# Reshaping a nanobody against the ATP synthase epsilon chain

The surface this nanobody covers runs across several short strands and their neighboring loops, mixing exposed methionines and phenylalanines with acidic side chains and accessible backbone. It belongs to the ATP synthase epsilon chain from Alphaproteobacteria. None of these binders has been made or assayed: all structures and outcomes are computed.

Target sequence: MSAGLIKTKIISPDQEIYSGNSEMVVLPGEEGDFAAMFEHAPLITYLRAGKIEVFELDNSDKIVYFVSGGFVKVEDNICMIMVDYIKKFSDIDVKSNEEKISQLLNQVDEEKDDSLKSSLLNSIDLLKSENSFALEH

Starting nanobody: QVQLQESGGGLVQPGGSLRLSCAASGSISSIYAMGWYRQAPGKQRELVAAILSSGRTYYADSVKGRFTISRDNAKNTVYLQMNSLKPEDTAVYYCTAYLRRRGLEYWGQGTQVTVSS

A model of the two together, with the target as the first chain:
């Protein structure tokens, strides 16, 4: 392991989103933001919806992801982050999301199955949350 | 075994400035980073700024361009210069220290910053 860096991986069910060595990773813990850095003590905790910020050596720009939640395990200088929904902030298109929200709202009005209606409403809430984080960024 | 002592908080009008200080003492050789978090009533704690042992600095987007973190290594003290303060900056500001092998950040007792006319 390189001195001063923590190996960081962000994984979704389908793929590995990020793998690299980081100076710091800021995570949305349930009790508030916290940071994982070089030689962090062992930790397993849940993440709330929010942003993950990755600070790489020799890169002045941070990498920012929106996540809907997940959990993190830090052990042996590895920060393993497991998430269901994740989007890089550079890939968020607020206007496209607003159009999608409008389409989903129309589908909610026409949907009669309570389970499918709930799924549509959750998708709307997710897109609204994603836009809120993008506009704050 | 690290003690953090904050100072510099207070009441200030919108557009004003404050400078927070945090002096570290005790077993400070293992400090890898120092920083500032804030928490407003009813809100989640957020990272405001950090400075790593390398000298690299990091800022929350909400304060970038207005706040500057710096360190005086001889005094083991970090500063947060807060300019162009807004009512939204009102919070308790906590100094933190990140130690190698501990992973958990040491926290000061907090200093209140209130931005109000």
């Amino acid at each position: 392991m390189s001195a001063g860096l923590i190996k960081t991986k962000i994984i979704s069910p389908d793929q590995e989103i990020y793998s690299g060595n980081s100076e710091m990773v800021v995570l949305p813990g349930e009790e508030g933001d916290f940071a994982a850095m070089f030689e962090h003590a062992p930790l397993i905790t849940y993440l709330r919806a929010g942003k993950i910020e990755v600070f790489e050596l020799d890169n002045s720009d941070k990498i920012v992801y929106f996540v809907s939640g997940g959990f993190v395990k830090v052990e042996d200088n590895i920060c393993m982050i497991m998430v269901d929904y994740i989007k890089k902030f550079s890939d968020i298109d607020v206007k496209s999301n607003e159009e999608k929200i409008s389409q989903l709202l129309n589908q909610v009005d026409e949907e009669k199955d309570d389970s499918l209606k709930s799924s549509l409403l959750n998708s709307i809430d997710l897109l609204k949350s994603e836009n809120s984080f993008a506009l704050e960024h | 075994q690290v003690q953090l002592q904050e100072s510099g908080g207070g009441l200030v009008q919108p557009g004003g400035s404050l400078r927070l200080s945090c002096a570290a003492s005790g077993s400070i050789s293992s400090i890898y980073a120092m920083g500032w978090y804030r928490q407003a009533p009813g809100k989640q704690r957020e990272l405001v700024a950090a400075i790593l042992s390398s000298g690299r600095t990091y800022y929350a987007d909400s304060v970038k361009g207005r706040f500057t973190i710096s360190r005086d290594n001889a005094k083991n003290t970090v500063y947060l210069q807060m300019n162009s303060l807004k009512p939204e900056d009102t919070a308790v500001y906590y100094c933190t220290a990140y130690l190698r092998r501990r992973g958990l950040e040491y926290w000061g007792q907090g200093t209140q910053v209130t931005v109000s006319s």

Residues are numbered sequentially along each chain, not by an antibody scheme. Every substitution is in the nanobody, and each mutant is built on and compared with the current lead, the best design so far.

## E105Q

Glu105 in CDR3 only grazes target Ala35. What happens when it loses its charge through E105Q?

Predicted affinity is lower, and the starting design stays. The mutant cannot be placed reliably on the target, and so slight an original contact does not explain why.

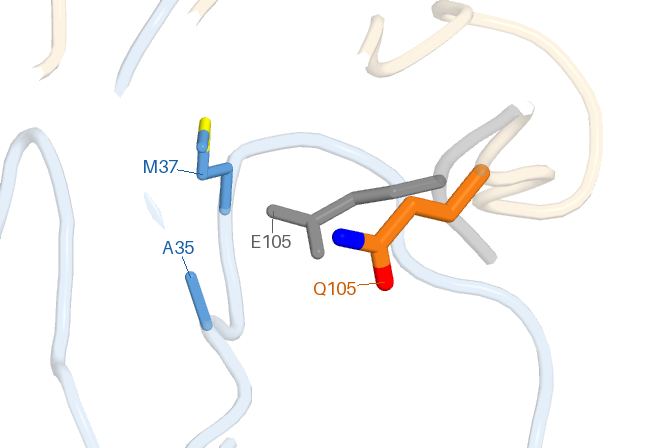
E105Q overlaid on the earlier pose near Ala35 and Met37, with the old side chain gray, the new one orange and target residues blue. Only one of the repeated predictions is pictured each time, with dashes for its possible hydrogen bonds; the description keeps to bonds found in a majority of the models.

## Y58E and Y59F

In CDR2, Tyr58 hydrogen-bonds to target Glu23 and rests against Met24 and Phe55, while Tyr59 brushes target Lys62. How does Y58E with Y59F fare?

It is a far poorer predicted binder, with no dependable placement. A carboxylate probably sits badly between hydrophobic side chains and another acid, though Y59F may contribute.

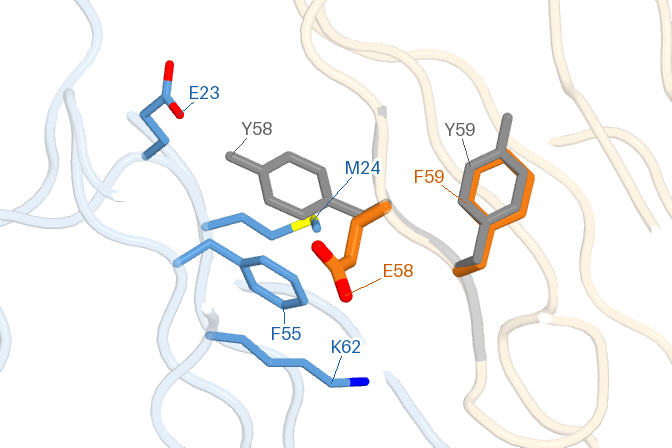
Y58E and Y59F overlaid on the earlier pose, with target Glu23, Met24, Phe55 and Lys62.

## L52Y and Y98G

Leu52 in CDR2 leans on target Glu23. Tyr98 in CDR3 lies against target Met37 and His40 and hydrogen-bonds to the Met37 backbone. What do L52Y and Y98G do together?

The predicted effect is strongly negative, and the binding geometry becomes uncertain. Glycine can replace neither the ring nor the hydroxyl of Tyr98, and the larger residue at 52 might also crowd its neighbors.

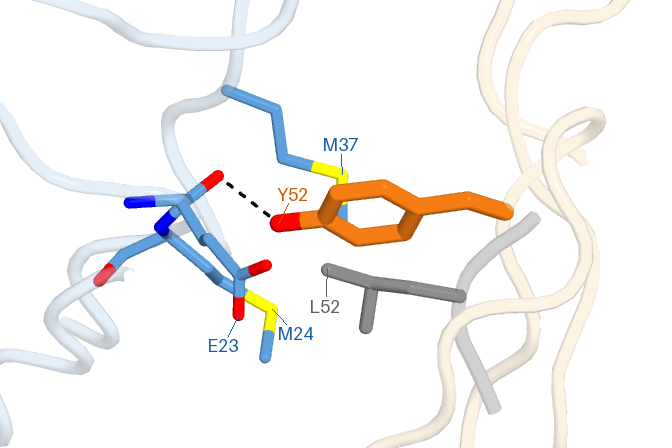
L52Y beside target Glu23, Met24 and Met37.

## I28T and R100L

Ile28 in CDR1 has no lasting target contact, and Arg100 in CDR3 skims target Phe38 and Glu39. Does combining I28T and R100L change anything?

This mutant outperforms the starting design in silico and becomes the current lead. Thr28 stays out of the interface, while Leu100 settles against Phe38. Leucine is a natural partner for an aromatic ring, making that a plausible reason, although neither substitution is tried alone.

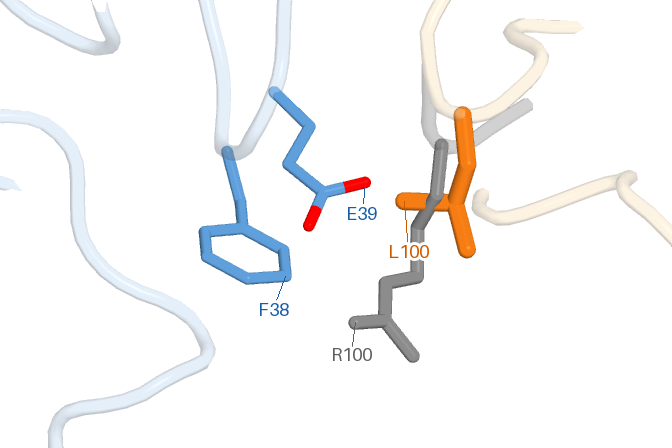
R100L beside target Phe38 and Glu39.

## Y58M and Y98M

In the current lead, Tyr58 still covers target Met24 and Phe55 but hydrogen-bonds to Glu53. Tyr98 contacts target Met37 and His40 and bonds to the backbone of Met37 and Phe38. Can Y58M and Y98M stand in for these rings?

Predicted affinity is much lower, and no reliable complex emerges. Methionine is hydrophobic but flexible and lacks a hydroxyl, which could matter at either site.

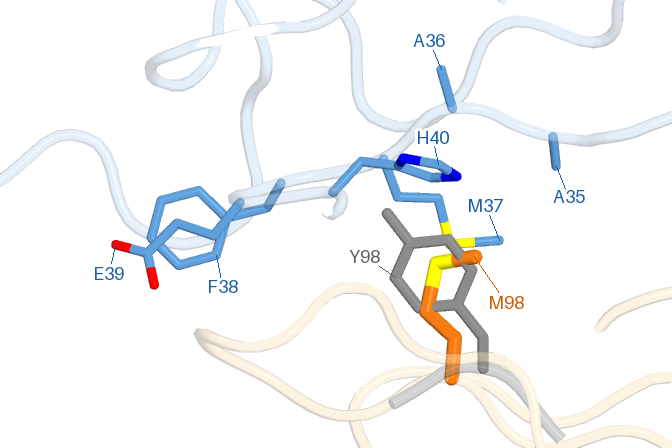
Y98M beside the target stretch from Ala35 to His40.

## S54P and Y98L

Ser54 in CDR2 lightly touches target Glu23, and Tyr98 lies along the target's Met37 loop. What comes of S54P with Y98L?

The pair badly underperforms in silico, leaving its position on the target unresolved. Leucine gives up the tyrosine's hydrogen bonds, and proline may distort CDR2.

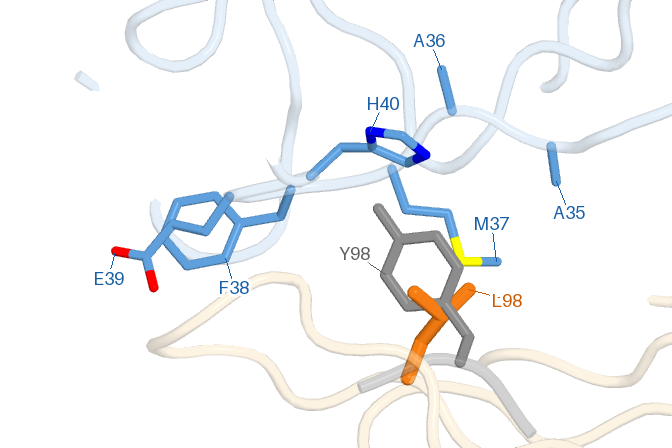
Y98L beside target residues Ala35 through His40.

## S54Y and Y98R

These substitutions alter the same light contact with target Glu23 and the same grip on the Met37 loop. How do the larger side chains of S54Y and Y98R compare?

They make a much poorer predicted binder, without a trustworthy fit. Arginine can donate hydrogen bonds, but its charge and shape may not suit the space beside Met37. Bulk at 54 is another possible cause.

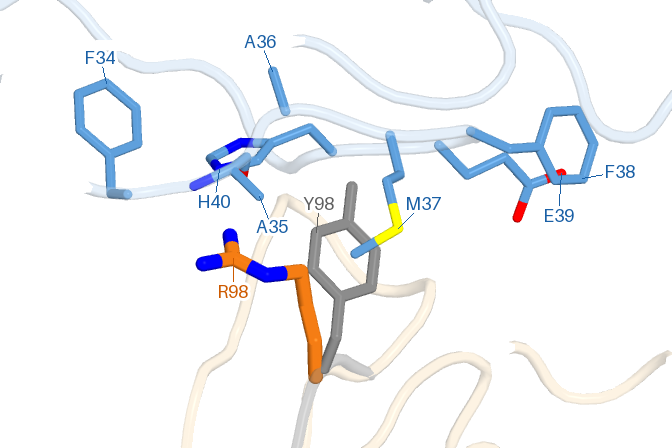
Y98R overlaid on the earlier pose, with target residues Phe34 through His40.

## L52E and Y98M

Leu52 rests on target Glu23, and Tyr98 on Met37 and His40. What is the effect of L52E with Y98M?

The predicted effect is sharply negative, and the mutant's placement is unclear. Glu52 would bring like charges together, on top of losing the tyrosine's bonds to the target backbone.

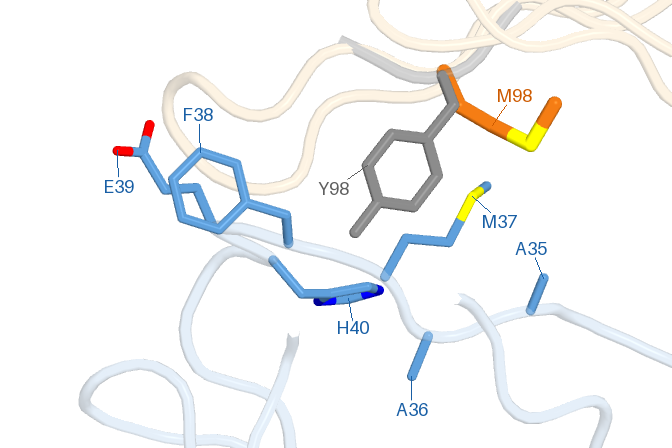
Y98M overlaid on the earlier pose, with target residues Ala35 through His40.

## R56E and Y58T

Arg56 in CDR2 forms a salt bridge with target Glu23 and a hydrogen bond to the Leu57 backbone. Nearby Tyr58 covers target Met24 and Phe55. Where do R56E and Y58T leave the design?

Predicted affinity falls far below that of the current lead, and no convincing arrangement is found. Reversing the charge probably turns attraction to Glu23 into repulsion, while threonine offers less hydrophobic surface.

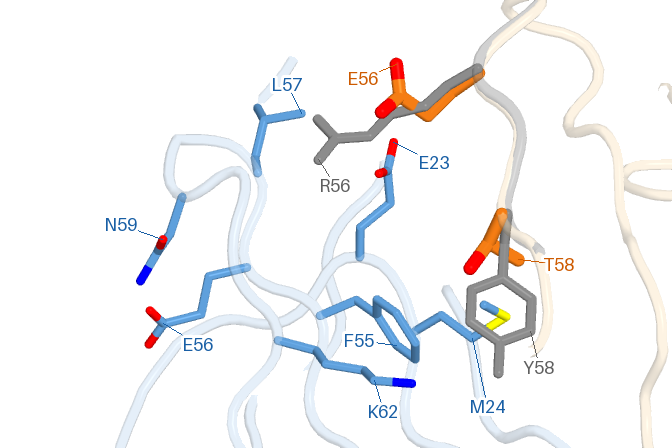
R56E and Y58T overlaid on the earlier pose, with target residues including Glu23, Met24, Phe55 and Leu57.

## Y58I

Tyr58 combines nonpolar contact with target Met24 and Phe55 with a hydrogen bond to Glu53. What does Y58I do by itself?

It gives a better predicted binder and is carried forward. Ile58 keeps both nonpolar partners and drops the hydrogen bond, suggesting that a compact hydrophobic fit matters more here than the hydroxyl. The earlier glutamate, methionine and threonine each came with another substitution, so their individual effects remain unknown.

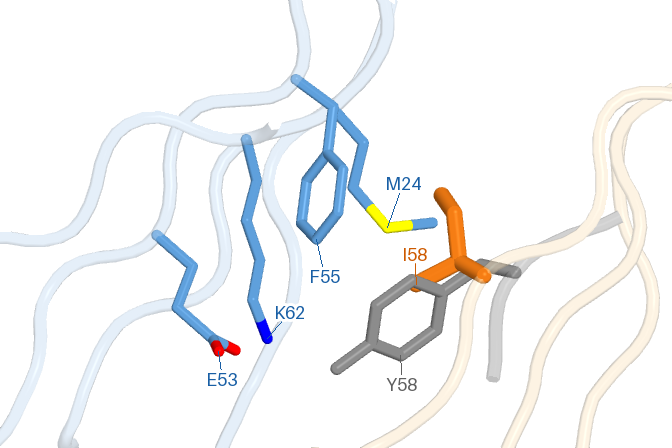
Y58I with target Met24, Glu53, Phe55 and Lys62.

## Y98T

Tyr98 now hydrogen-bonds to the backbone of target Met37, Phe38 and His40, with its ring against Met37 and His40. Is the smaller hydroxyl-bearing residue of Y98T enough?

This mutant underperforms in silico. Thr98 retains contact with Met37 but loses His40 and the hydrogen bonds, probably because it is too short. This isolated change supports the idea that losing Tyr98 also hurt the earlier pairs.

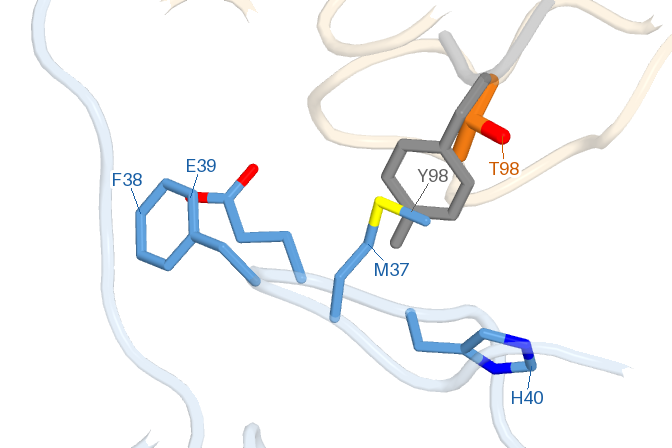
Y98T with target Met37, Phe38, Glu39 and His40.

## Y32A and A50L

Tyr32 in CDR1 hydrogen-bonds to the backbone of target Gly4 and touches Met37. Ala50 in CDR2 just reaches target Met24. What happens when Y32A shrinks one and A50L enlarges the other?

The predicted effect is heavily negative, with no well-defined complex. Alanine cannot reproduce the tyrosine's contacts, and leucine may lack room at 50.

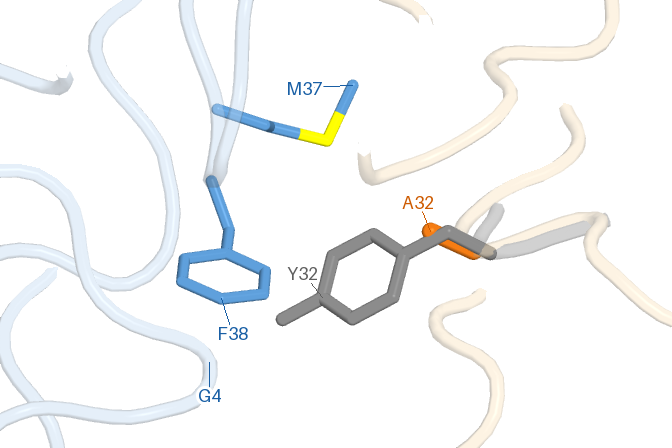
Y32A overlaid on the earlier pose, with target Gly4, Met37 and Phe38.

## R56M and R102W

Arg56 pairs with target Glu23, lies against Phe55 and bonds to the backbone of Glu56 and Asn59. Arg102 in CDR3 grazes target Ala41. How do the hydrophobic replacements R56M and R102W behave?

Predicted affinity is far lower. The nanobody adopts a different pose, with Met56 against target Ser12, Pro13 and Met82, and Trp102 without a steady partner. Losing the arginine's polar network may release CDR2 from its site.

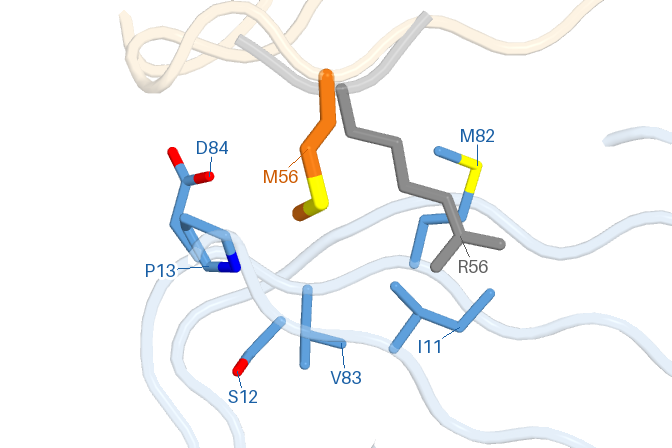
R56M with the old binder overlaid on the new pose, near target residues including Ser12, Pro13 and Met82.

## S54N and R102N

Ser54 now hydrogen-bonds to target Glu23, while Arg102 remains at the fringe by Ala41. Do S54N and R102N make a difference?

Predicted affinity is essentially unchanged, so the current lead stays. Asn54 preserves the hydrogen bond and Asn102 the glancing contact, which likely explains the tie.

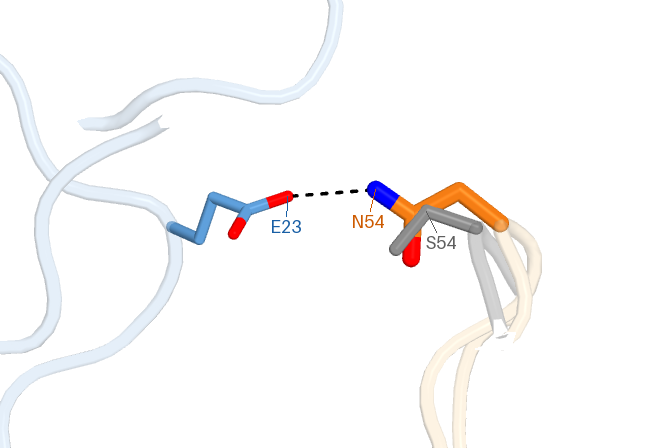
S54N beside target Glu23.

## R56L and G103R

Arg56 ties CDR2 to target Glu23 and nearby backbone. Gly103 in CDR3 makes a backbone-to-backbone hydrogen bond with target Ala41. What follows from R56L with G103R?

The result is a far poorer predicted binder whose position cannot be pinned down. Leucine cannot form the salt bridge, and a large side chain at 103 may disturb the close backbone approach.

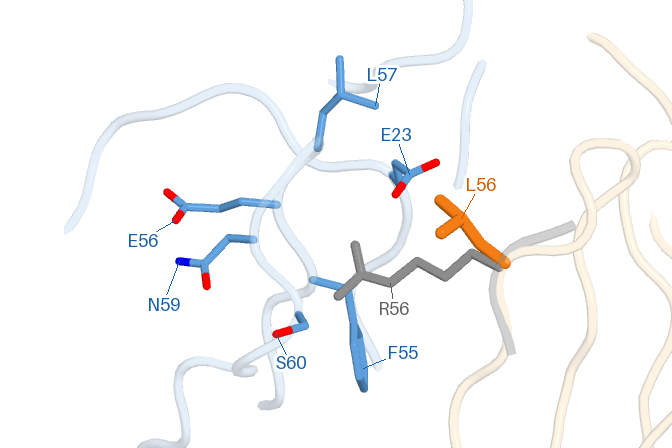
R56L overlaid on the earlier pose, with target residues including Glu23, Phe55, Glu56 and Asn59.

## R101G and E105Q

Arg101 in CDR3, initially paired with target Glu39, has no steady contact in the current lead. Glu105 still only brushes target Ala35. How does R101G fare together with E105Q?

Predicted affinity is higher, and both substitutions are kept. Gly101 has no stable partner, but Gln105 nestles against Ala35 and hydrogen-bonds to its backbone. An unfavorable approach between nanobody Asp61 and target Glu53 also disappears.

Glutamine can donate a hydrogen bond where charged glutamate cannot. Yet E105Q alone lowered predicted affinity in the starting design, so any benefit seems to depend on context, perhaps the flexibility of Gly101 or the earlier substitutions.

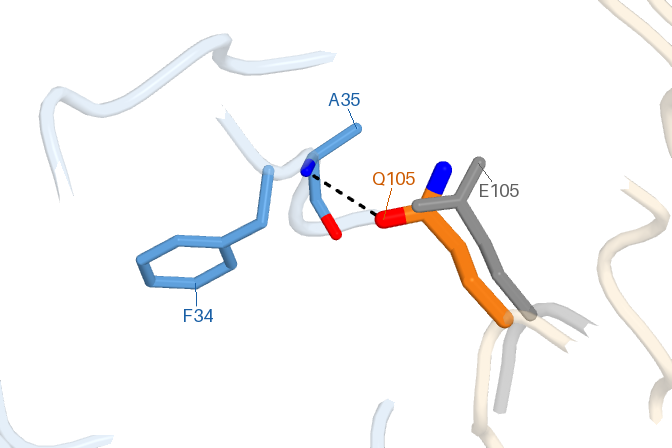
E105Q beside target Phe34 and Ala35.

## S54M

Ser54 donates a hydrogen bond to target Glu23. What does the longer, nonpolar side chain of S54M bring?

The predicted effect is negative, and the substitution is dropped. Met54 finds no lasting partner, although nanobody Tyr32 gains contact with target Phe38. Together with the tolerated asparagine, this suggests that position 54 prefers a small hydrogen-bond donor.

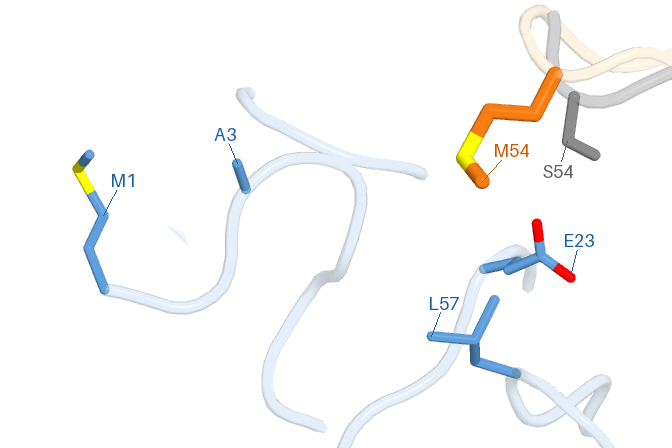
S54M with target Met1, Ala3, Glu23 and Leu57.

## What this target wants from a binder

The best design carries I28T, Y58I, R100L, R101G and E105Q. It is a far better predicted binder than the starting nanobody, though confidence in its modelled interface is only moderate.

Final nanobody: QVQLQESGGGLVQPGGSLRLSCAASGSTSSIYAMGWYRQAPGKQRELVAAILSSGRTIYADSVKGRFTISRDNAKNTVYLQMNSLKPEDTAVYYCTAYLLGRGLQYWGQGTQVTVSS

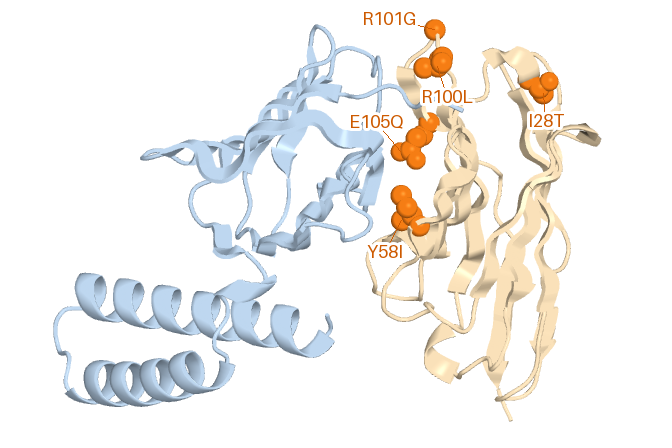
The final complex, with the target pale blue, the nanobody pale orange and the changed side chains as orange spheres.

In CDR3, the predictions favor tyrosine at 98, whose ring and hydroxyl engage the target loop from Met37 to His40. The best design adds leucine at 100 against target Phe38, glycine at 103 beside Ala41 and, in this context, glutamine at 105 on Ala35.

In CDR2, they favor isoleucine at 58 over target Met24 and Phe55. Around target Glu23 they favor arginine at 56, a small donor at 54 and the original leucine at 52.

Nanobody Tyr32 supports the interface at target Gly4. The framework, never varied here, contributes too: Tyr37, Gln44 and Arg45 meet target Gly32 and Asp33, and Asp61 pairs with target Lys62.

The predictions argue against replacing Tyr98 or putting methionine at 54. On evidence from paired substitutions only, they also discourage removing Arg56 or Tyr32, placing acids near target Glu23, and adding bulk at 50 or 103.